A minibinder against a Penicillium velvet domain protein

A tryptophan, set in a short loop between two strands, is the most distinctive residue of this site on a velvet domain-containing protein from Penicillium. Beside it lie the face of a sheet and a longer loop.

Target sequence: MSSGIATAKLAEEKPRNTSYGPTISIVSGVPSQVWRGEPIAITVKVVFSNSEKIHPDTHFALNISLRDSQDHKYVNGLHGPLTTCLESFMNDIGQSTGVFKSIAIHKVGCFRLRVLLAASSWSQTTVKARADSDVIEVIECKNVVRPTLPLF

Starting binder, 80 residues: MSNKKFVEAQLYFLKADAEKYPERKDDYEKVKKKFKKALKKKDEKLFKEARKYADKVNEKYGTPLDPGETIDTSKYPKFD

Backbone model:
């Protein structure tokens, strides 16, 4: 269902809520499987699309949270620096990057990471975009060997 | 990344959280006070302690904010 308008189901099953605002995507660091407490680093790309002019006083922040893999509800257990800012110098095509360094999942199970992009001024904060990762299986096994898995 | 820009990022979600759920106001004010003290004294140890505290507060709560939501934060004073 497209956001804000009840229209016929011509859209995808998971509607994107904005085609006029920035888009975000998680471009690296999401493992398919990780040990509980193992640190990971997540890189997020932000693209400021079309002609929407960003007000000079607008400040952007990224937040990351842990979600149940099936119902997407908040789950306790994500540790580390869960809020970061964007790089201020991204290229001329309206791209910027944010990095969550040394975050870790301290619950065993299957989860997703949710990234929110917020735009703030002195008077308001608006959540402009969301990206959810693929499922991450978090395990307690110390003897698992994965010789070709990228770990970044 | 400058310390001020990092502090603003830490506070964006906590400020909106406190507006939406007033019971979270004490945690927001404590984080803000710790960062203000650390920046005033230009003390890296205090800054690292404030960061650790903010991380704990962020770990304690899921953000109550939904995609597309706008929260009026004009009731809270600007950071300074």
């Amino acid at each position: 269902m497209s956001s804000g308008i009840a229209t016929a189901k011509l859209a995808e099953e998971k509607p994107r809520n904005t085609s006029y605002g920035p888009t975000i995507s998680i471009v690296s660091g999401v493992p398919s499987q990780v040990w509980r407490g193992e640190p990971i680093a997540i890189t997020v790309k932000v693209v400021f699309s079309n002609s929407e002019k960003i007000h000079p006083d607008t400040h952007f922040a990224l937040n990351i949270s842990l979600r149940d893999s099936q119902d997407h509800k908040y789950v306790n257990g994500l540790h580390g620096p869960l809020t970061t800012c964007l790089e201020s110098f991204m290229n001329d095509i309206g791209q910027s990057t944010g990095v969550f360094k040394s975050i870790a999942i301290h619950k065993v199970g299957c989860f997703r990471l949710r990234v929110l992009l917020a735009a703030s001024s002195w008077s308001q904060t608006t959540v402009k975009a969301r990206a959810d990762s693929d499922v991450i299986e978090v395990i307690e096994c110390k003897n698992v060997v994965r010789p070709t898995l990228p770990l970044f | 990344m400058s310390n001020k820009k990092f502090v603003e990022a830490q506070l964006y979600f906590l400020k909106a959280d406190a507006e939406k759920y007033p019971e979270r106001k004490d945690d927001y004010e404590k984080v803000k006070k710790k960062f203000k003290k650390a920046l005033k004294k230009k003390d890296e140890k205090l800054f690292k302690e404030a960061r650790k505290y903010a991380d704990k507060v962020n770990e304690k709560y899921g953000t109550p904010l939904d995609p597309g939501e706008t929260i009026d934060t004009s009731k809270y004073p600007k950071f300074d």

In the starting model, the binder's first helix lay across the sheet, with Phe13 against target Ala61, Leu62, Asn63 and Ala118. Its third helix met the target loop around Gly80. Binder residues 68 to 74 paired, backbone to backbone, with the target stretch from Ser123 to Val127, next to that tryptophan, Trp122.

Every structure here, and every gain, loss or tie, is a computational estimate rather than a measurement. Each mutant was built on and compared with the working design, the best one up to that point.

1. For E59H+G62W, the computed result was weaker binding. Binder His59 kept the hydrogen bond to the backbone of target Gly80 but lost the one from its own backbone to Tyr74, against which the new Trp62 now rested. Elsewhere, binder Gln10 lost its bond to target Thr83, while Lys15 and Thr73 gained bonds to the Trp122 backbone. The new contacts apparently did not repay the losses, and the starting design stayed.

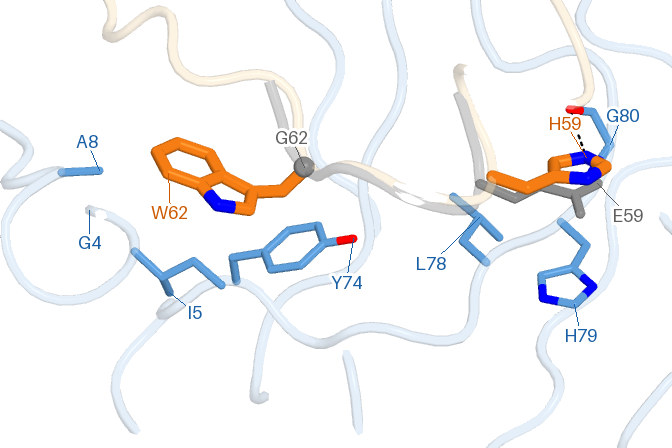
E59H+G62W near target Tyr74, His79 and Gly80, with old side chains gray, new ones orange and target residues blue. Throughout, dashed lines are the polar contacts of just the one model drawn; only those that persist from model to model count as bonds in the text.

2. Introducing A9G+T73V left predicted binding about the same. Binder Gly9 only grazed target Cys85, where alanine had packed. Val73 lacked threonine's hydroxyl and its hydrogen bonds, but packed against target Ser123 and Gln124 and preserved the backbone pairing. That suggested the hydroxyl was dispensable. Neither mutation was kept.

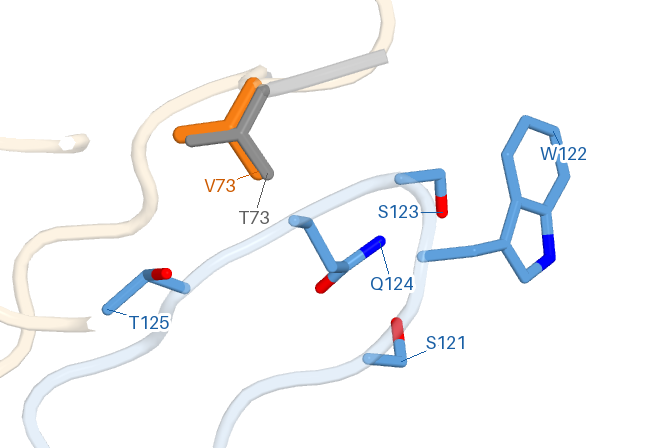
T73V beside target Ser123 and Gln124.

3. A16H+E59R was a large downgrade to predicted binding. No reliable bound arrangement emerged, so there were no new contacts to read. Binder Ala16 had sat against target Thr125, where a histidine ring may not have fitted, and Arg59 reversed the charge beside target His79. Either could have been responsible.

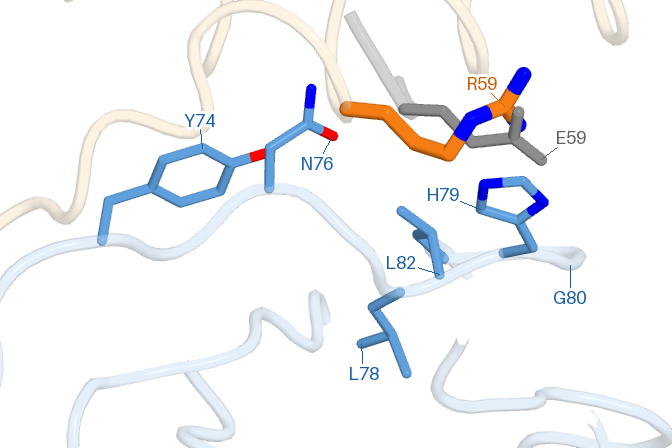
E59R near target His79 and Gly80.

4. Binding was computed to be far weaker for E59K+L65V, again without a trustworthy model of the complex. Lysine removed the binder carboxylate that could accept a hydrogen bond from the target's Gly80 backbone, while valine shortened the side chain that had reached target Val127.

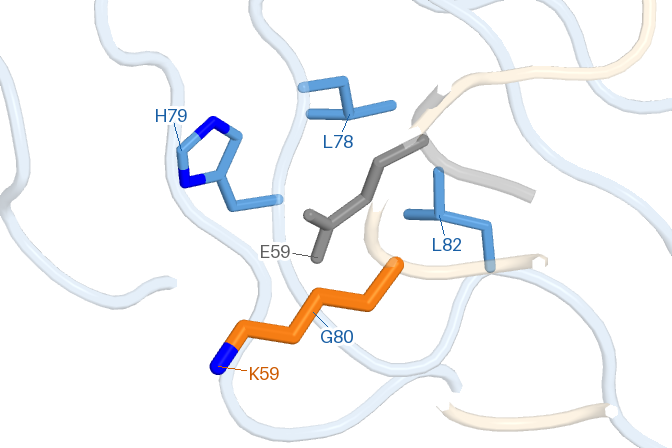
E59K near target His79 and Gly80.

5. Introducing G62R+L65V sharply lowered predicted binding and left the binder's placement uncertain. The recurrence of L65V cast suspicion on shortening that leucine. However, arginine also replaced a flexible binder glycine near target Tyr74, which might itself have strained the loop.

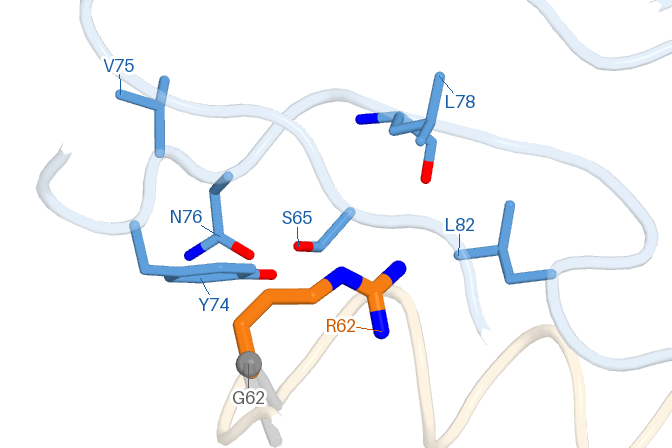
G62R, laid onto the earlier design's pose, near target Tyr74 and Asn76.

6. A9Y+D55I+Y61W+T70Q amounted to a major setback for predicted binding, with no dependable docking. Binder Ala9 had packed against target Cys85, Asp55 against Gly80, and Thr70 had hydrogen-bonded to Thr126; Tyr61 hardly reached the target. Crowding by tyrosine at position 9 was plausible, but could not be separated from the other mutations.

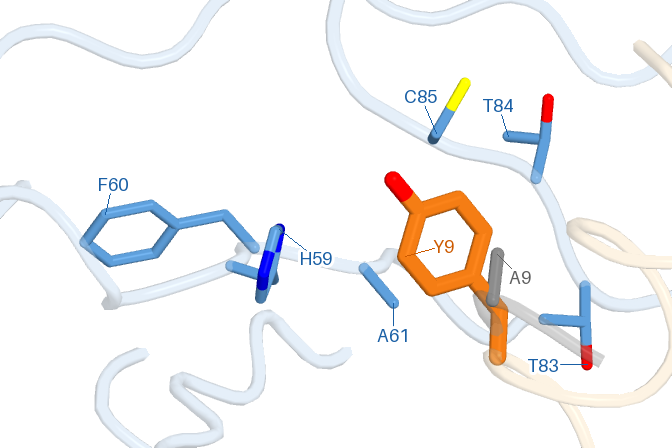
A9Y near target Ala61, Thr84 and Cys85.

7. The calculation for L65Y+P67Q gave far weaker binding and no convincing complex. Binder Leu65 and Pro67 had rested on target Val127 and Arg130, just ahead of the paired strand. A bulkier ring and the loss of proline's rigidity may have disturbed that approach. The starting design remained the working design.

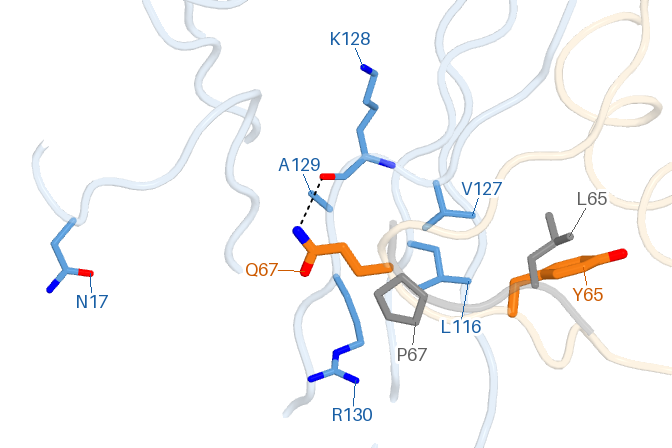
L65Y+P67Q near target Val127 and Arg130.

8. Introducing T73Y+K78N raised predicted binding. Binder Tyr73 kept the backbone pairing with target Ser123, packed along Trp122 through Thr125, and hydrogen-bonded to Thr125 and the backbones of Ser121 and Gln124. A ring tipped with a hydroxyl suits such a loop, offering both a broad surface and a polar partner. Binder Asn78 touched Trp122 as lysine had, so the tyrosine was the likelier contributor, though it was not tested alone. This mutant became the working design.

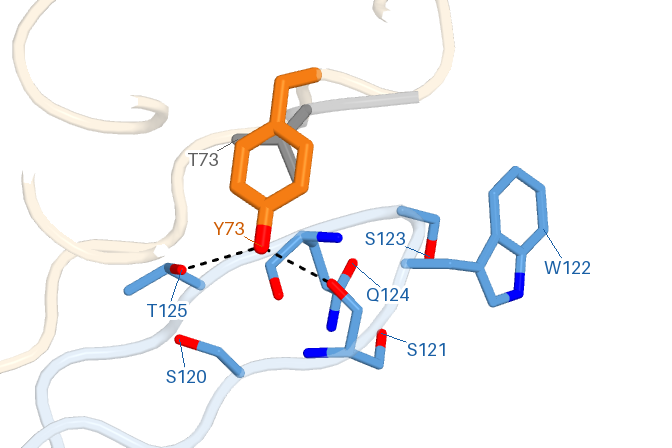
T73Y along the target loop from Ser121 to Thr125.

9. E59V+E69D was a steep step down in predicted binding, and the binder could not be placed with confidence. Valine could not make the side-chain bond from binder position 59 to target Gly80. Glu69 had paired with target Val127 through its backbone, and aspartate, a poorer strand former, may have loosened that pairing.

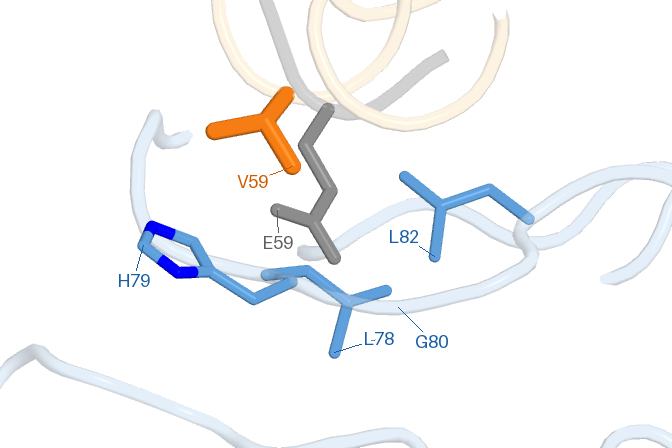
E59V near target His79 and Gly80.

10. For A9M+P67Y, computed binding was far weaker, although the complex could still be modelled. Binder Met9 added a contact with target His59, and Tyr67 spread over Lys128, Ala129 and Arg130. Meanwhile binder Met1, Asp55 and Ser74 lost contact with target Glu87, Gly80 and Trp122, respectively. The larger side chains may have gained local packing by unseating the rest of the binder.

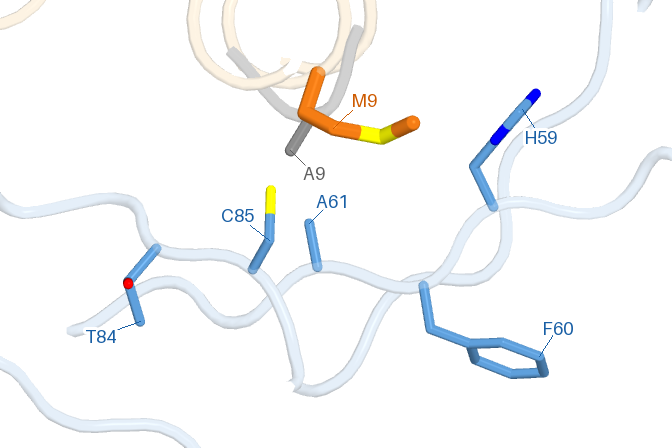
A9M near target His59, Ala61 and Cys85.

11. Introducing Y12R+E59A+P67K+N78K greatly reduced predicted binding, leaving no credible arrangement. The binder gave up the Tyr12 ring that lay on target His59, Ser120 and Ser121, along with the Glu59 carboxylate and the proline beside target Arg130. All four mutations shifted the charge in the positive direction, but the cause remained unresolved.

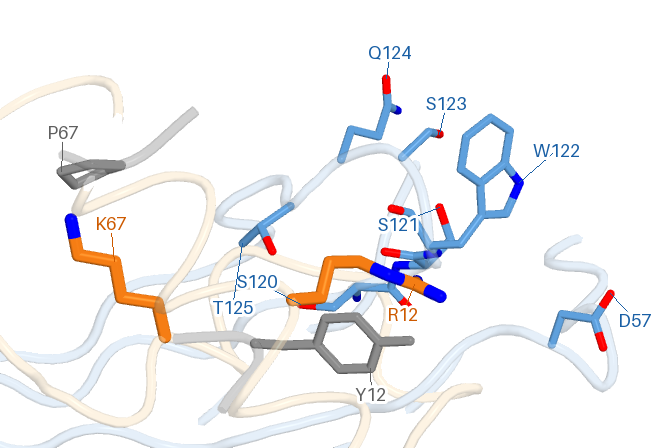
Y12R+P67K, laid onto the earlier design's pose, with target Ser120 through Thr125.

12. Q10N+Y61F+D72E+S74I counted as a large loss of predicted binding, and its docking was unreliable. Binder Tyr61 and Asp72 had made only marginal contact, whereas Gln10 had bonded to target Thr83 and Ser74 had lain against Trp122 and Ser123. A branched isoleucine might have fitted poorly at that turn, though nothing isolated it.

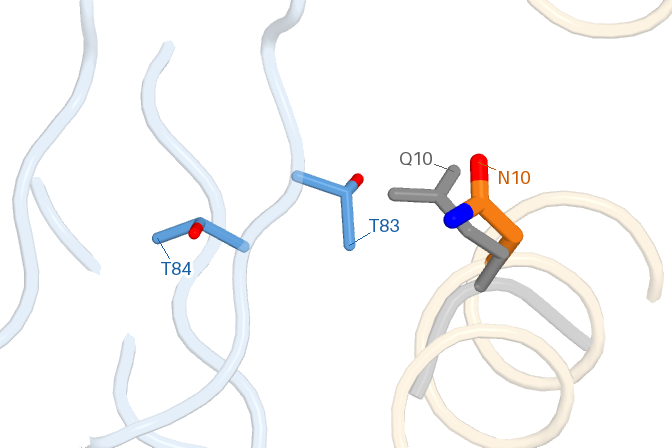
Q10N beside target Thr83 and Thr84.

13. Far weaker binding was computed for Y12Q+A16Q, with no well-defined complex. Both mutations put flexible amides on the contact face of the binder's first helix. Gln16 may have been too large for the spot against target Thr125, as suspected for histidine, but the loss of Tyr12 confounded the comparison.

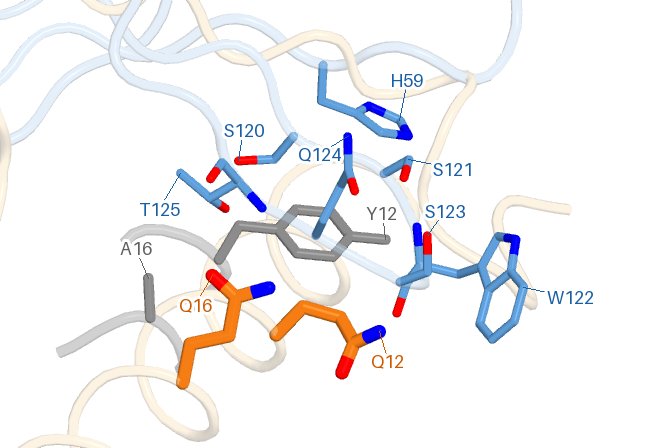
Y12Q+A16Q, laid onto the earlier design's pose, near target His59, Ser120 and Thr125.

14. Introducing E69L+Y73W cut predicted binding severely, and no secure placement was found. Tryptophan is larger than binder Tyr73 and lacks its hydroxyl, so it may not have matched the target loop around Ser123. Leu69 also removed a charge from the binder's pairing strand. The working design was still that of mutant 8.

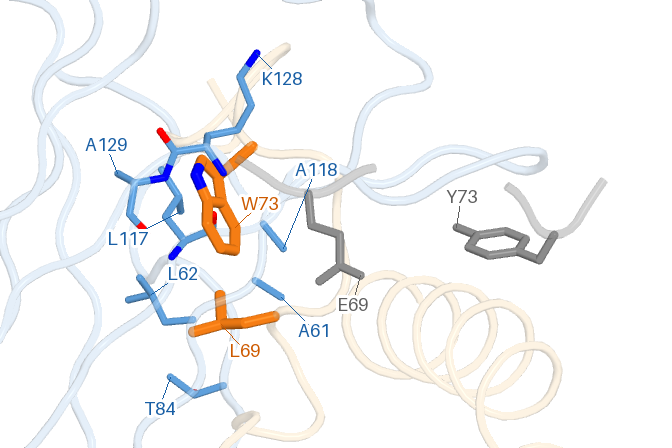
E69L+Y73W, laid onto the earlier design's pose, with target Ala61, Leu62, Ala118 and Lys128.

15. F6V+Q10N was an upgrade to predicted binding. Binder Val6 only brushed target Thr84 and Cys85, where phenylalanine had packed, and Asn10 still touched Thr83 but lost the hydrogen bond to its backbone. These reduced contacts did not explain the gain; perhaps smaller side chains let the helix settle more comfortably. Both mutations were carried forward, and Q10N now looked an unlikely sole cause of mutant 12's decline.

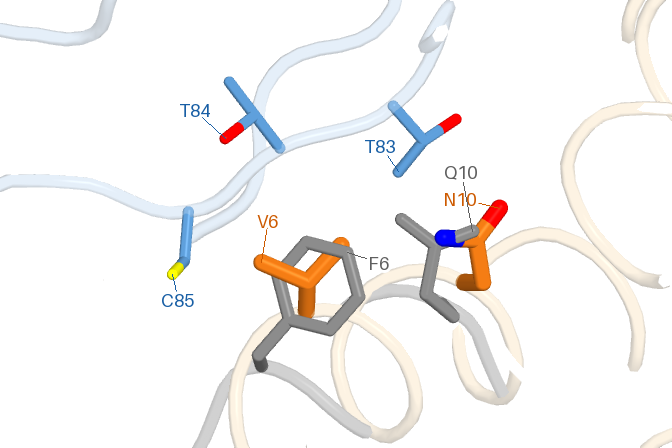
F6V+Q10N beside target Thr83, Thr84 and Cys85.

16. Computed binding for Y12R+E59V was essentially unaltered. Binder Arg12 reproduced tyrosine's hydrogen bond to target His59 and its packing there and on Ser120. Binder Val59 lost the bond to target Gly80 but still touched His79. In this background neither Tyr12 nor Glu59 appeared essential, which cautioned against blaming them for earlier declines. The working design stayed.

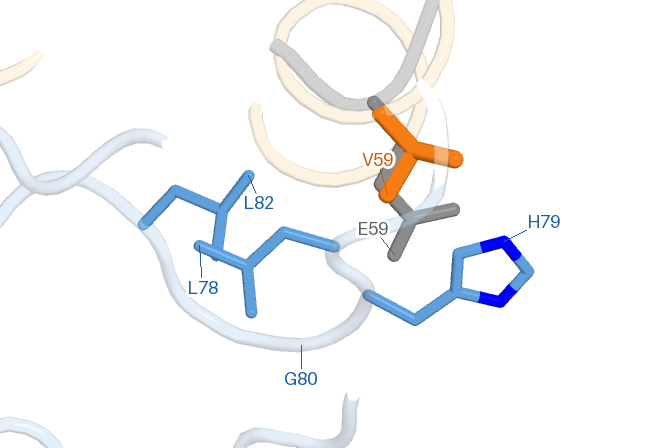
E59V near target His79 and Gly80.

17. Introducing E59N+Y73H lowered predicted binding substantially. Binder Asn59 lost the bond to target Gly80, as valine had without evident net cost, which pointed toward His73. That smaller ring kept the hydrogen bond to target Thr125 but lost the packing there and the bonds to the Ser121 and Gln124 backbones. Binder Ser74 also came away from Trp122 and Ser123, suggesting that the end of the pairing had frayed.

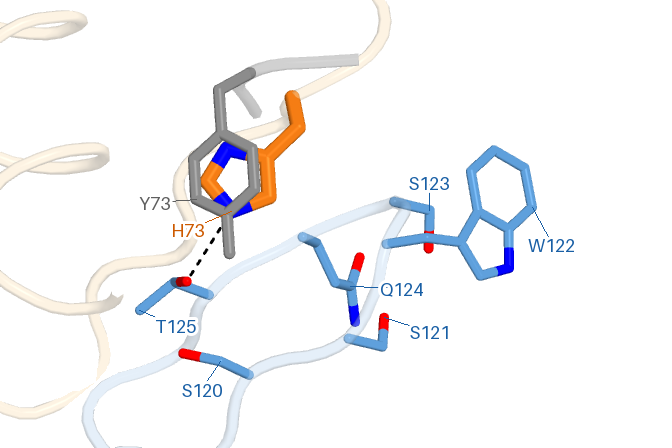
Y73H beside target Trp122 through Thr125.

18. M1P+K5E+D66E+P67A represented an improvement in predicted binding. Binder Pro1 packed on target Cys85 as methionine had, while Glu5, Glu66 and Ala67 made only glancing contacts. Tyr73 even lost its contact with target Trp122 and its bonds to the Ser121 and Gln124 backbones. The contacts therefore offered no clear explanation, although added negative charge might have suited target Arg114, which Glu66 approached. All four mutations were kept.

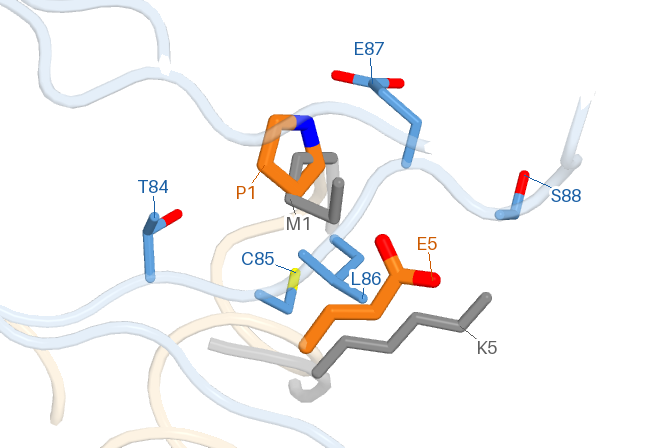
M1P+K5E near target Cys85 and Glu87.

Mutant 18 was the best design overall, carrying M1P+K5E+F6V+Q10N+D66E+P67A+T73Y+K78N. Its predicted binding was far better than the start's, and its interface was modelled with confidence.

Final binder: PSNKEVVEANLYFLKADAEKYPERKDDYEKVKKKFKKALKKKDEKLFKEARKYADKVNEKYGTPLEAGETIDYSKYPNFD

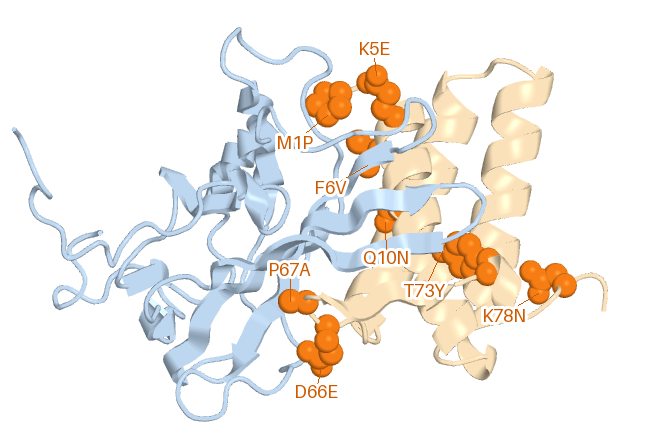
The final complex, with the target pale blue, the binder pale orange and side chains that differ from the start as orange spheres.

The predictions favored a binder that paired its backbone with target Ser123, Thr125 and Val127, using positions 68, 69, 71 and 73. Along that edge they favored Thr70 bonded to target Thr126, Leu65 against Val127, and tyrosine at 73, bonded to Thr125. Valine at 73 had matched the original threonine, while mutants with histidine or tryptophan fell well behind tyrosine. Contact with Trp122 itself was not needed in the final model.

On the sheet, binder Phe13, which was never varied, supplied a hydrophobic ring against target Ala61, Leu62, Asn63, Leu116 and Ala118. Around it the predictions favored small residues at 9 and 16, the shorter Val6 and Asn10 as a pair, and a side chain at 12, tyrosine or arginine, able to lie on target His59 and Ser120. At the longer target loop, binder Asn58 bonded to Thr83 and Glu59 to Gly80, although valine was tolerated at 59 in one background.

The changes to avoid, on these predictions, were added bulk at binder positions 9, 16, 62 and 67, and replacement of Leu65 or Glu69. Each was tested only alongside other mutations, so these remained inferences. Extra local contacts did not reliably help, and the favored designs combined intact strand pairing with mostly modest side chains around it.